Our target is an ABM domain-containing protein from Malaciobacter, and the sequence we use may be just one domain of it. The site spans a helical surface, the edge of a neighbouring beta strand and nearby loops. The binder is a nanobody of 122 residues.

Here is the target: MKTTVFIFATLHPKKDSFEKVSEIIKSIIDNTRKEVGCIEFNLYEDFEKKKLYLYEQWRDELSITKHFTYDYTLKAIANLKDYQEKETDVIKMKKIK

And here is the starting nanobody: QVQLQESGGGLVQPGGSLRLSCSASGSIYRIYVMGWYRQALGKQRELVANIREDGTTKYIDSVKGRFTISRDNAKNMVYLQMNSLKPEDTAVYFCNALLTLGPGSNRYHIYWGQGTQVTVSS

Structure prediction before any mutation:
């Protein structure tokens, strides 16, 4: 049986691009949550540092790599390129407790 | 460190063909997806085609039947054969990859190449 996988992702908006990056991610949330392998996909913000974070739970690693092949995901990745100061950090985690 | 390097762009007449190549070099463990995007002057970068490590492909509608993506997993290469080129295909073409750097790595990385210009002009 495959083990559920948790993702913590960090987005890095450029100065004055916080809202634009947020809107791009919001545009894919509904479709992402409908993916068979998606258990949880939630966007969070740090008001002080103007950072955006995703907390995700997936059924398995294959579900994560499939997510990176859907049109809406790929469009978001392309659109983010101009508004981020560096590429999104995507960290795979296992739950300890 | 990983580097993606595109080649094969150029100037071509409408109806012509070009073959783009992208090599991924560096300490790479596994490449899950490789793809081609393009960015025309004044427009946002858009997906053209991608290919998964199992060979599954995807194309945007405007290039279906004209473009063919392929990959050589042993050499970490991806190719885009572009036939029946049209002026609207004019853009900088970028290679992109989703990959991991080592066995047991807990990080997914997205890398972009620097781009190669394709110009289709009568």
């Amino acid at each position: 049986m495959k083990t559920t996988v948790f993702i913590f992702a960090t987005l890095h908006p450029k100065k004055d691009s916080f809202e634009k990056v947020s809107e791009i991610i919001k545009s894919i949330i509904d479709n992402t949550r409908k993916e068979v392998g998606c258990i949880e996909f939630n966007l969070y913000e740090d008001f002080e540092k103007k950072k955006l974070y995703l907390y995700e739970q997936w059924r398995d690693e294959l579900s994560i790599t499939k997510h990176f092949t859907y049109d809406y995901t790929l469009k978001a990745i392309a659109n983010l390129k101009d508004y981020q100061e560096k590429e999104t950090d995507v960290i795979k985690m296992k739950k300890i407790k | 460190q990983v580097q993606l390097q595109e080649s094969g762009g150029g100037l071509v007449q409408p109806g012509g063909s070009l073959r783009l190549s992208c090599s991924a070099s560096g300490s790479i463990y596994r490449i899950y997806v490789m793809g081609w995007y393009r960015q025309a002057l004044g427009k946002q970068r858009e997906l053209v085609a991608n290919i998964r490590e199992d060979g599954t492909t995807k194309y945007i509608d405007s290039v279906k039947g004209r473009f063919t993506i392929s990959r050589d997993n042993a050499k970490n290469m991806v190719y885009l054969q572009m036939n029946s080129l049209k002026p609207e295909d004019t853009a900088v073409y970028f290679c992109n990859a989703l990959l991991t750097l080592g066995p047991g790595s807990n990080r997914y990385h997205i890398y972009w190449g620097q781009g190669t210009q394709v110009t289709v002009s009568s």

Every structure and outcome here is a computational prediction, untested by experiment. Numbering runs sequentially along each chain, not by an antibody scheme.

At the outset, the nanobody's CDR3 loop pairs with the target strand: N106 and Y108 make backbone hydrogen bonds with target K92 and V90. CDR1 and CDR2 meet the target between E61 and D71, while framework residues cover target L74, A78 and K81. Each step applies a few replacements to the running best, initially this design. The replaced residues always belong to the nanobody.

We begin with N106→Y + Y108→V + I110→Y. N106 lies against target K92, and I110 against target I77. Y108 sits among target I7, E61, I64, V90 and K92, hydrogen bonding to E61. The variant is predicted to bind far more weakly. It cannot be placed reliably on the target, so we have no new contacts to inspect, although losing such a well-embedded ring is a plausible cause.

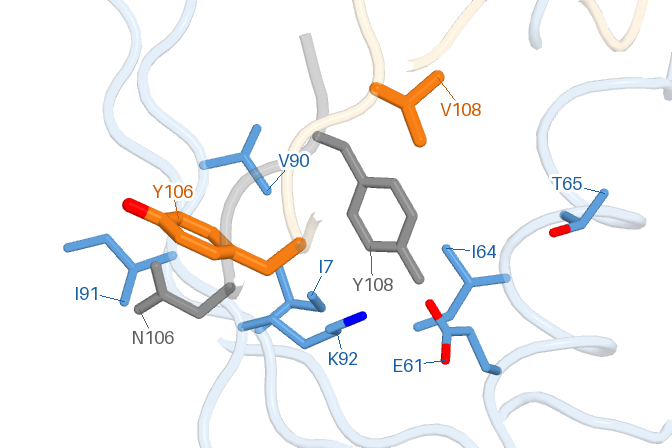
Y108→V and N106→Y near target I7, E61, V90 and K92, with old side chains gray, new ones orange and target residues blue. Each close-up shows one of several predicted models, with close polar atoms joined by dashes; the text counts only contacts that most of the models share.

Next comes R52→A + I110→F. R52, in CDR2, rests on target T69, and I110 touches target I77. This pair outperforms the starting design in silico and becomes the running best. F110 reaches target F68 as well as I77, while A52 only grazes T69. Nanobody N50 gains contact with target L74, and nanobody K58 loses its salt bridge to target D71. Fuller coverage of the hydrophobic helical face may explain the gain, though either replacement could contribute.

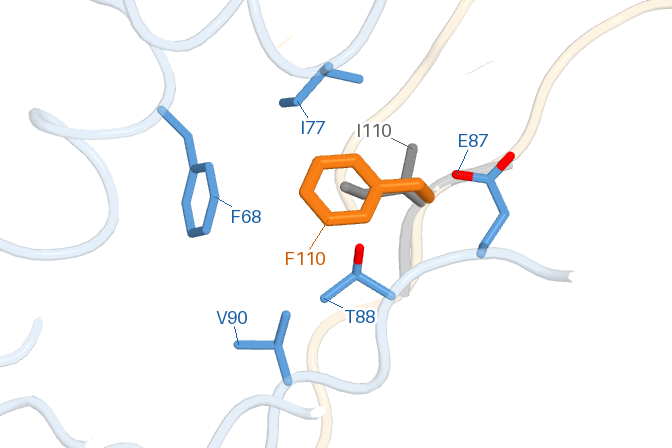
I110→F beside target F68, I77 and V90.

With A52 and F110 in place, we try N50→L + F110→N. N50 touches target L74, and F110 spans target F68 and I77. The change is predicted to be deleterious. L50 keeps target L74 and adds T69, but N110 makes only marginal contact. A small polar amide is probably a poor cover for that hydrophobic patch.

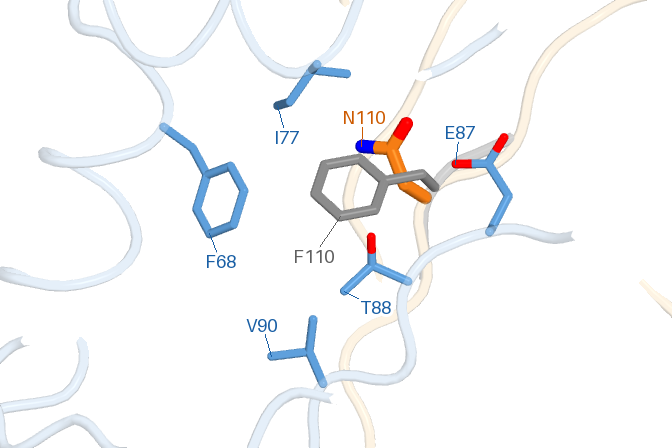
F110→N beside target F68, I77 and E87.

Step four is Y32→H + N106→P + Y108→F. Y32, in CDR1, leans on target T65, and N106 on target K92. Y108 contacts target I64 and V90 and hydrogen bonds to E61. In silico, the variant underperforms by a wide margin. The backbone pairing survives, but H32 hardly reaches the target, P106 no longer packs against K92, and F108 has no hydroxyl to offer E61. These side-chain losses may add up.

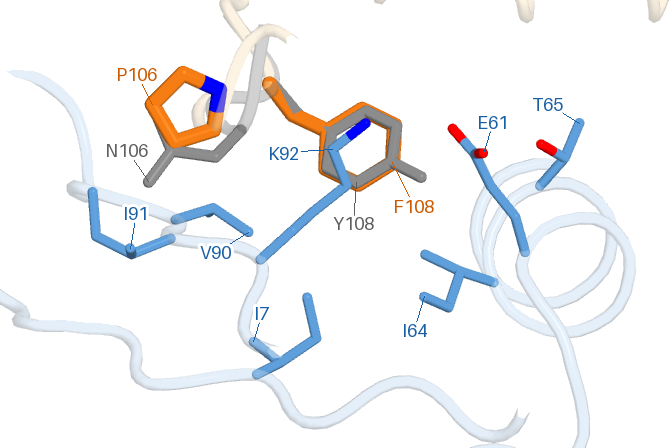
Y108→F and N106→P with target E61, I64, V90 and K92.

Now consider V33→L + E53→D + Y108→F. V33 just brushes target F68 and T69, E53 has no lasting partner, and Y108 bridges the target's helix and strand. Binding is predicted to weaken. L33 gains contact with target F68, and D53 stays uninvolved. F108 holds target V90 and K92 but lets go of E61 and I64, so a looser link to the helix may be responsible.

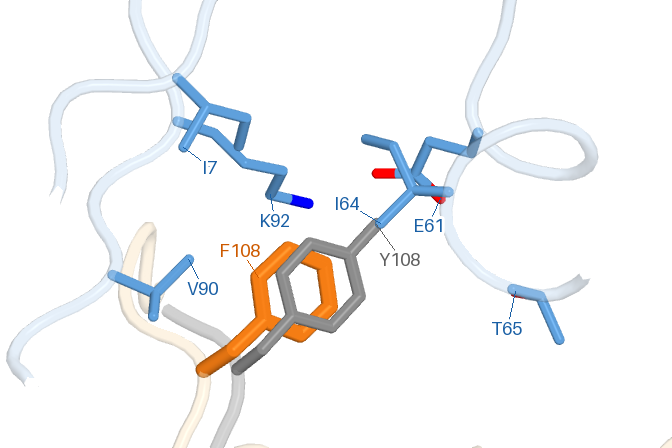
Y108→F among target E61, I64, V90 and K92.

In step six we have K58→N + Y108→F. K58 skims target T69, Y70 and D71, while Y108 engages target E61, I64 and V90. The pair is predicted to be strongly deleterious. N58 gains a hydrogen bond to the backbone of target T69. However, F108 trades target E61 and I64 for I7 and K92, and nanobody Y32 comes off target T65. Again, the lost helical contacts may outweigh the gains.

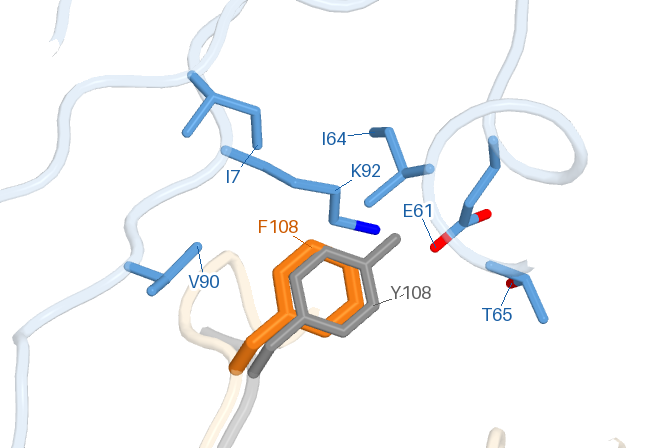
Y108→F with target I7, E61, T65 and V90.

What about K58→R + S105→G + Y108→F? K58 has only glancing contacts around target Y70, S105 scarcely meets target K92, and Y108 has its hydrogen bond to target E61. This combination underperforms in silico. R58 bonds to the backbone of target T69 and lies against Y70, while G105 remains peripheral. F108 again leaves target E61 and I64, and nanobody N106 loses its packing with target K92, which could offset whatever the arginine adds.

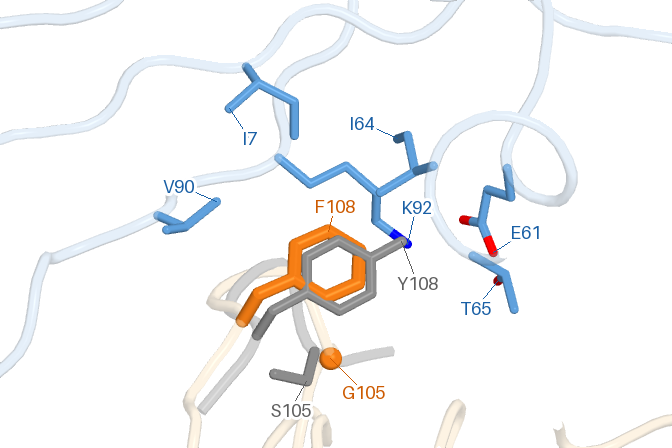
Y108→F and S105→G near target E61, I64, V90 and K92.

Step eight brings Y32→L + N106→L + R107→H. The original residues rest on target T65, K92 and I91, respectively. The prediction is much weaker binding. H107 retains I91, but L32 only brushes T65, and L106 keeps just its backbone bond to K92. Framework W112 also loses a hydrogen bond to target E87. The likely cost is a looser fit in several places.

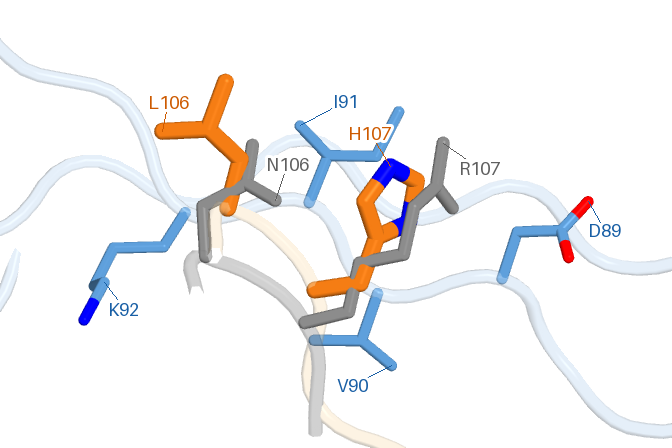
N106→L and R107→H along target D89, V90, I91 and K92.

We turn to S105→R + F110→M. S105 is at the fringe of target K92, and F110 covers target F68 and I77. The variant underperforms heavily in silico. R105 finds little to hold, and M110 keeps I77 but loses F68. The whole nanobody shifts, giving up framework contacts with target A78 and K81. That displacement may be the problem, though we cannot say which replacement drives it.

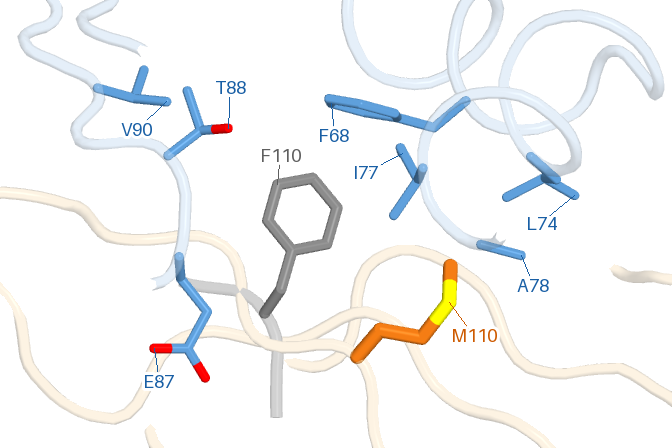
F110→M facing target F68, L74, I77 and A78.

Step ten is S105→W + R107→A + Y108→T. S105 grazes target K92, R107 lies on target I91, and Y108 contacts target E61, I64 and V90. Together they are predicted to be highly deleterious. No dependable binding orientation emerges. Shortening two side chains along the paired strand could remove needed support, but there are no contacts to confirm that.

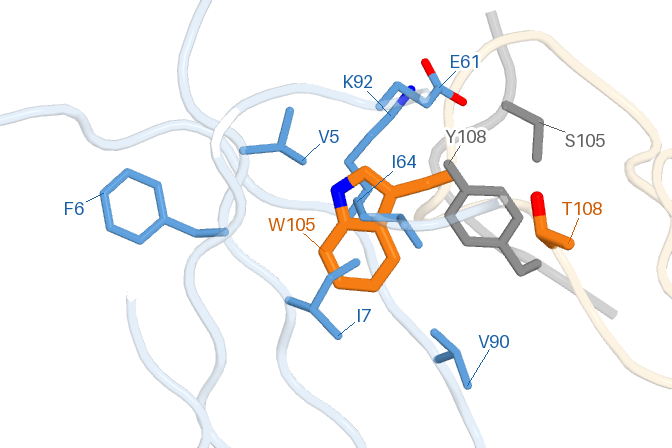
Y108→T and S105→W, laid onto the earlier design's pose, near target I7, E61, V90 and K92.

Over in CDR2, we try N50→M + K58→R. N50 sits against target L74, and K58 lightly touches target T69, Y70 and D71. This design is predicted to bind more tightly, and both replacements join the running best. M50 spans target T69 and L74, while R58 hydrogen bonds to the T69 backbone and rests on Y70. Nanobody R45 and W112 also gain contact with target A78. Methionine's flexible nonpolar chain and arginine's long reach plausibly suit this junction of helix and loop.

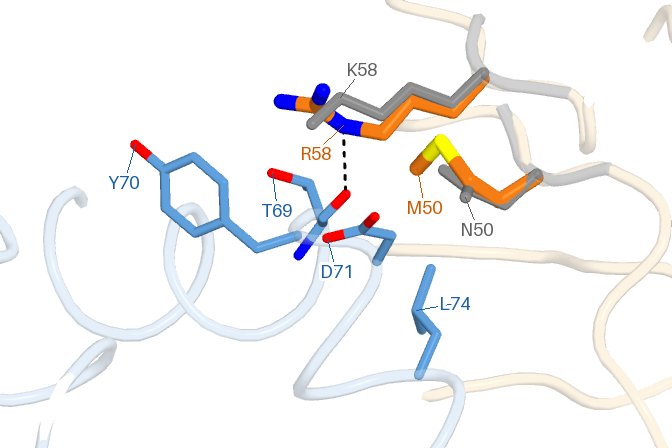
K58→R and N50→M beside target T69, Y70, D71 and L74.

From there we make L98→E + Y108→V. L98, in CDR3, touches target F68, and Y108 now contacts target E61, I64, T65, V90 and K92. Predicted binding becomes far weaker. E98 still meets F68, but V108 retains only V90. Placing a carboxylate against a hydrophobic ring probably costs something, as may the space the tyrosine leaves empty.

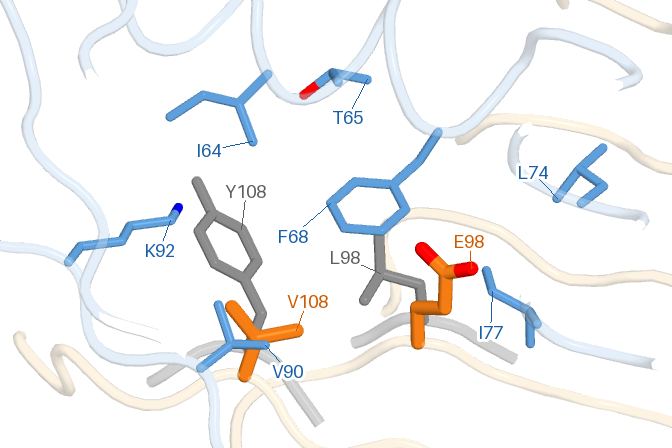
Y108→V and L98→E with target I64, F68, I77 and V90.

Step thirteen uses the same positions, with L98→I + Y108→K. Again, leucine starts on target F68, and tyrosine lies between the target's helix and strand. This is predicted to be strongly deleterious. I98 preserves the F68 contact, while K108 holds only target V90 and forms no salt bridge with target E61. A flexible charged chain seems unable to supply the ring's broad packing surface.

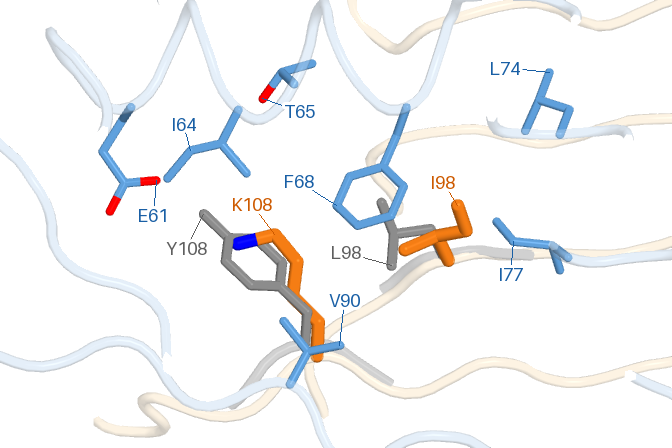
Y108→K and L98→I with target E61, I64, F68 and V90.

Then we have Y32→D + Y108→I. Both tyrosines touch target T65, and Y108 also reaches target E61, I64, V90 and K92. In silico, this underperforms the running best. D32 has no stable contact, and I108 settles against target F68 and V90, keeping the backbone bond. Isoleucine suits the nonpolar surroundings, but apparently covers too little of them.

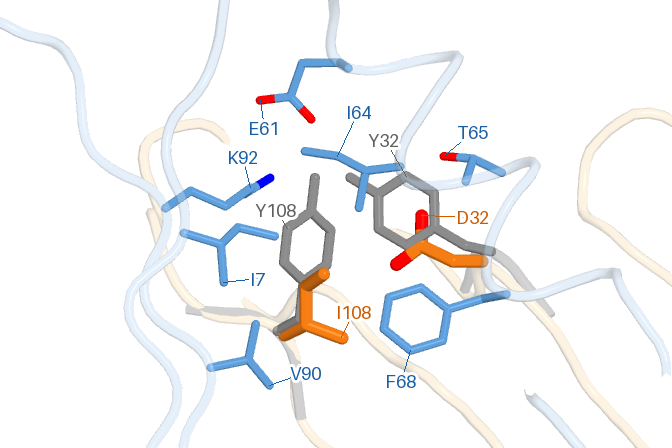
Y108→I and Y32→D near target E61, T65, F68 and V90.

Step fifteen is R58→T + Y108→T. R58 engages target Y70 and the backbone of T69, while Y108 stretches from target E61 across to K92. The variant is predicted to bind much more weakly. T58 keeps the hydrogen bond and finds target D71 and L74, whereas T108 is left with target V90 alone. The contacts point to position 108 as the likelier cause.

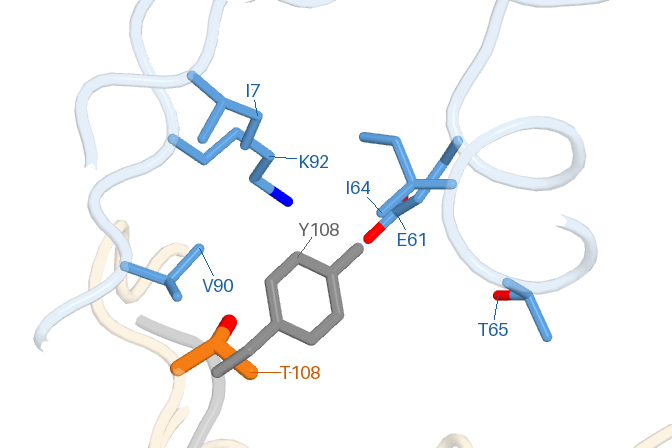
Y108→T among target E61, I64, V90 and K92.

Now take V33→L + N106→E. In the running best, V33 rests on target F68, and N106 both packs and pairs with target K92. The effect is predicted to be deleterious. L33 still touches F68, and E106 keeps the backbone bond, but it loses the packing and makes no salt bridge to K92. Nanobody R45 and W112 also slip off target A78. These small losses may together explain the decline.

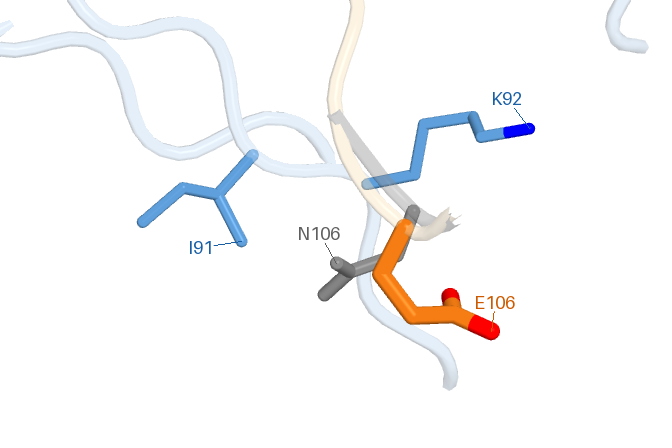
N106→E next to target I91 and K92.

Step seventeen involves all three CDRs, with V33→F + R58→L + R107→N. V33 contacts target F68, R58 holds target T69 and Y70, and R107 lies along target I91. The design underperforms severely in silico. Its position on the target is uncertain, so contacts cannot tell us why. Crowding at position 33 and the loss of a hydrogen bond donor at 58 are both possibilities.

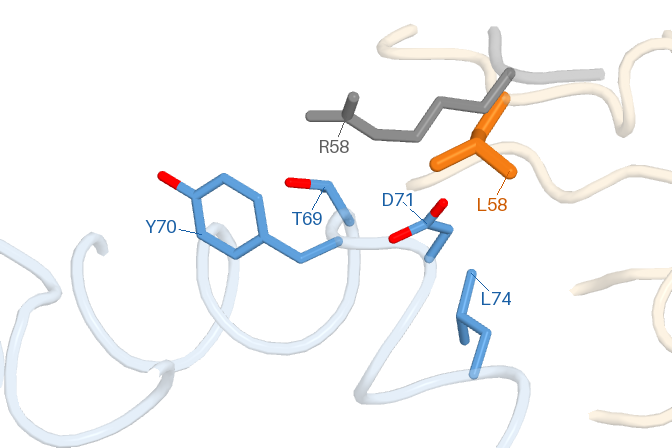
R58→L beside target T69, Y70, D71 and L74.

Next is Y32→Q + L98→F + F110→M. Y32 touches target T65, L98 touches target F68, and F110 meets target F68, I77 and E87. The combination is predicted to be beneficial and becomes the running best. Q32 keeps T65, F98 reaches target I64 as well as F68, and M110 covers F68 and I77. Nanobody Y108 gains target I7 but loses T65 and E61, so its hydrogen bond to E61 appears dispensable here. Recall that M110 missed target F68 in step nine. Perhaps a larger ring at 98 and a flexible chain at 110 complement each other.

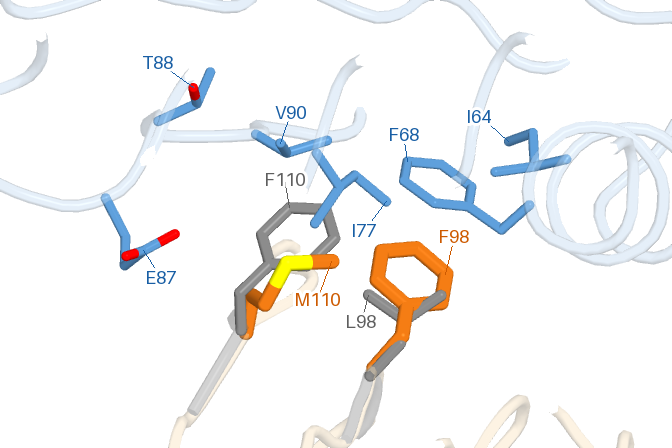
F110→M and L98→F against target I64, F68 and I77.

On that design we try Q32→E + Y108→L + M110→I. Q32 contacts target T65, Y108 sits among target I7, I64, V90 and K92, and M110 spans target F68 and I77. Binding is predicted to be far weaker. E32 hardly reaches T65, L108 contacts only F68 and V90, and I110 leaves the helical patch. Thinner packing at the centre of the interface is the likely reason.

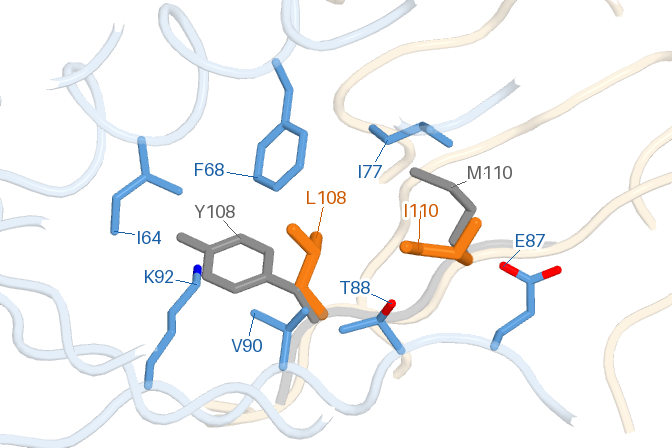
Y108→L and M110→I near target I64, F68, I77 and V90.

The best design overall is therefore the one from step eighteen, which far outperforms the start in silico. It carries Y32→Q + N50→M + R52→A + K58→R + L98→F + I110→M.

Here is its sequence: QVQLQESGGGLVQPGGSLRLSCSASGSIYRIQVMGWYRQALGKQRELVAMIAEDGTTRYIDSVKGRFTISRDNAKNMVYLQMNSLKPEDTAVYFCNAFLTLGPGSNRYHMYWGQGTQVTVSS

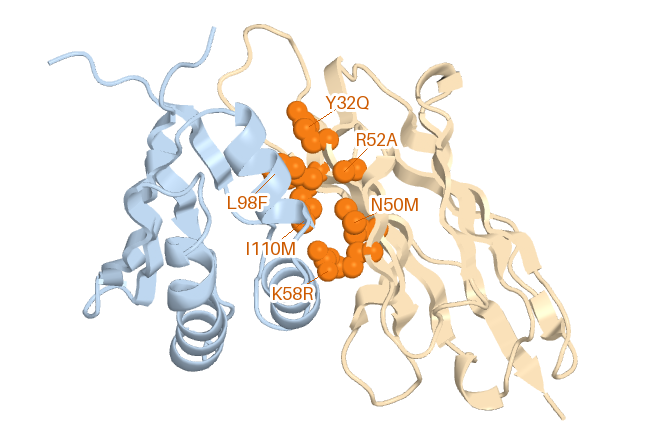
The whole final complex, with the target pale blue, the nanobody pale orange and side chains that differ from the start as orange spheres.

So what does this target want from a binder? Because the replacements always come in groups, any preference at a single position is an inference. The predictions favor a CDR3 that pairs its backbone with target V90 and K92, with asparagine at 106, arginine at 107 lying on target I91, and tyrosine at 108 filling the space between helix and strand. Backbone pairing alone seems insufficient, since many variants keep it and still underperform.

They also favor hydrophobic cover for target I64, F68 and I77, best supplied here by nanobody F98 with M110. In CDR2, they favor methionine at 50 against target T69 and L74, together with arginine at 58 donating a hydrogen bond to the T69 backbone. Nanobody position 52 can be small, and glutamine at 32 is enough to reach target T65. Framework Y37, R45, L47 and W112 complete the interface around target L74, A78, K81 and E87.

Finally, the predictions argue against replacing nanobody Y108, even with phenylalanine, and against changing N106 or enlarging V33. They disfavor a charge at 98 or a small polar side chain at 110, where the target presents its hydrophobic face.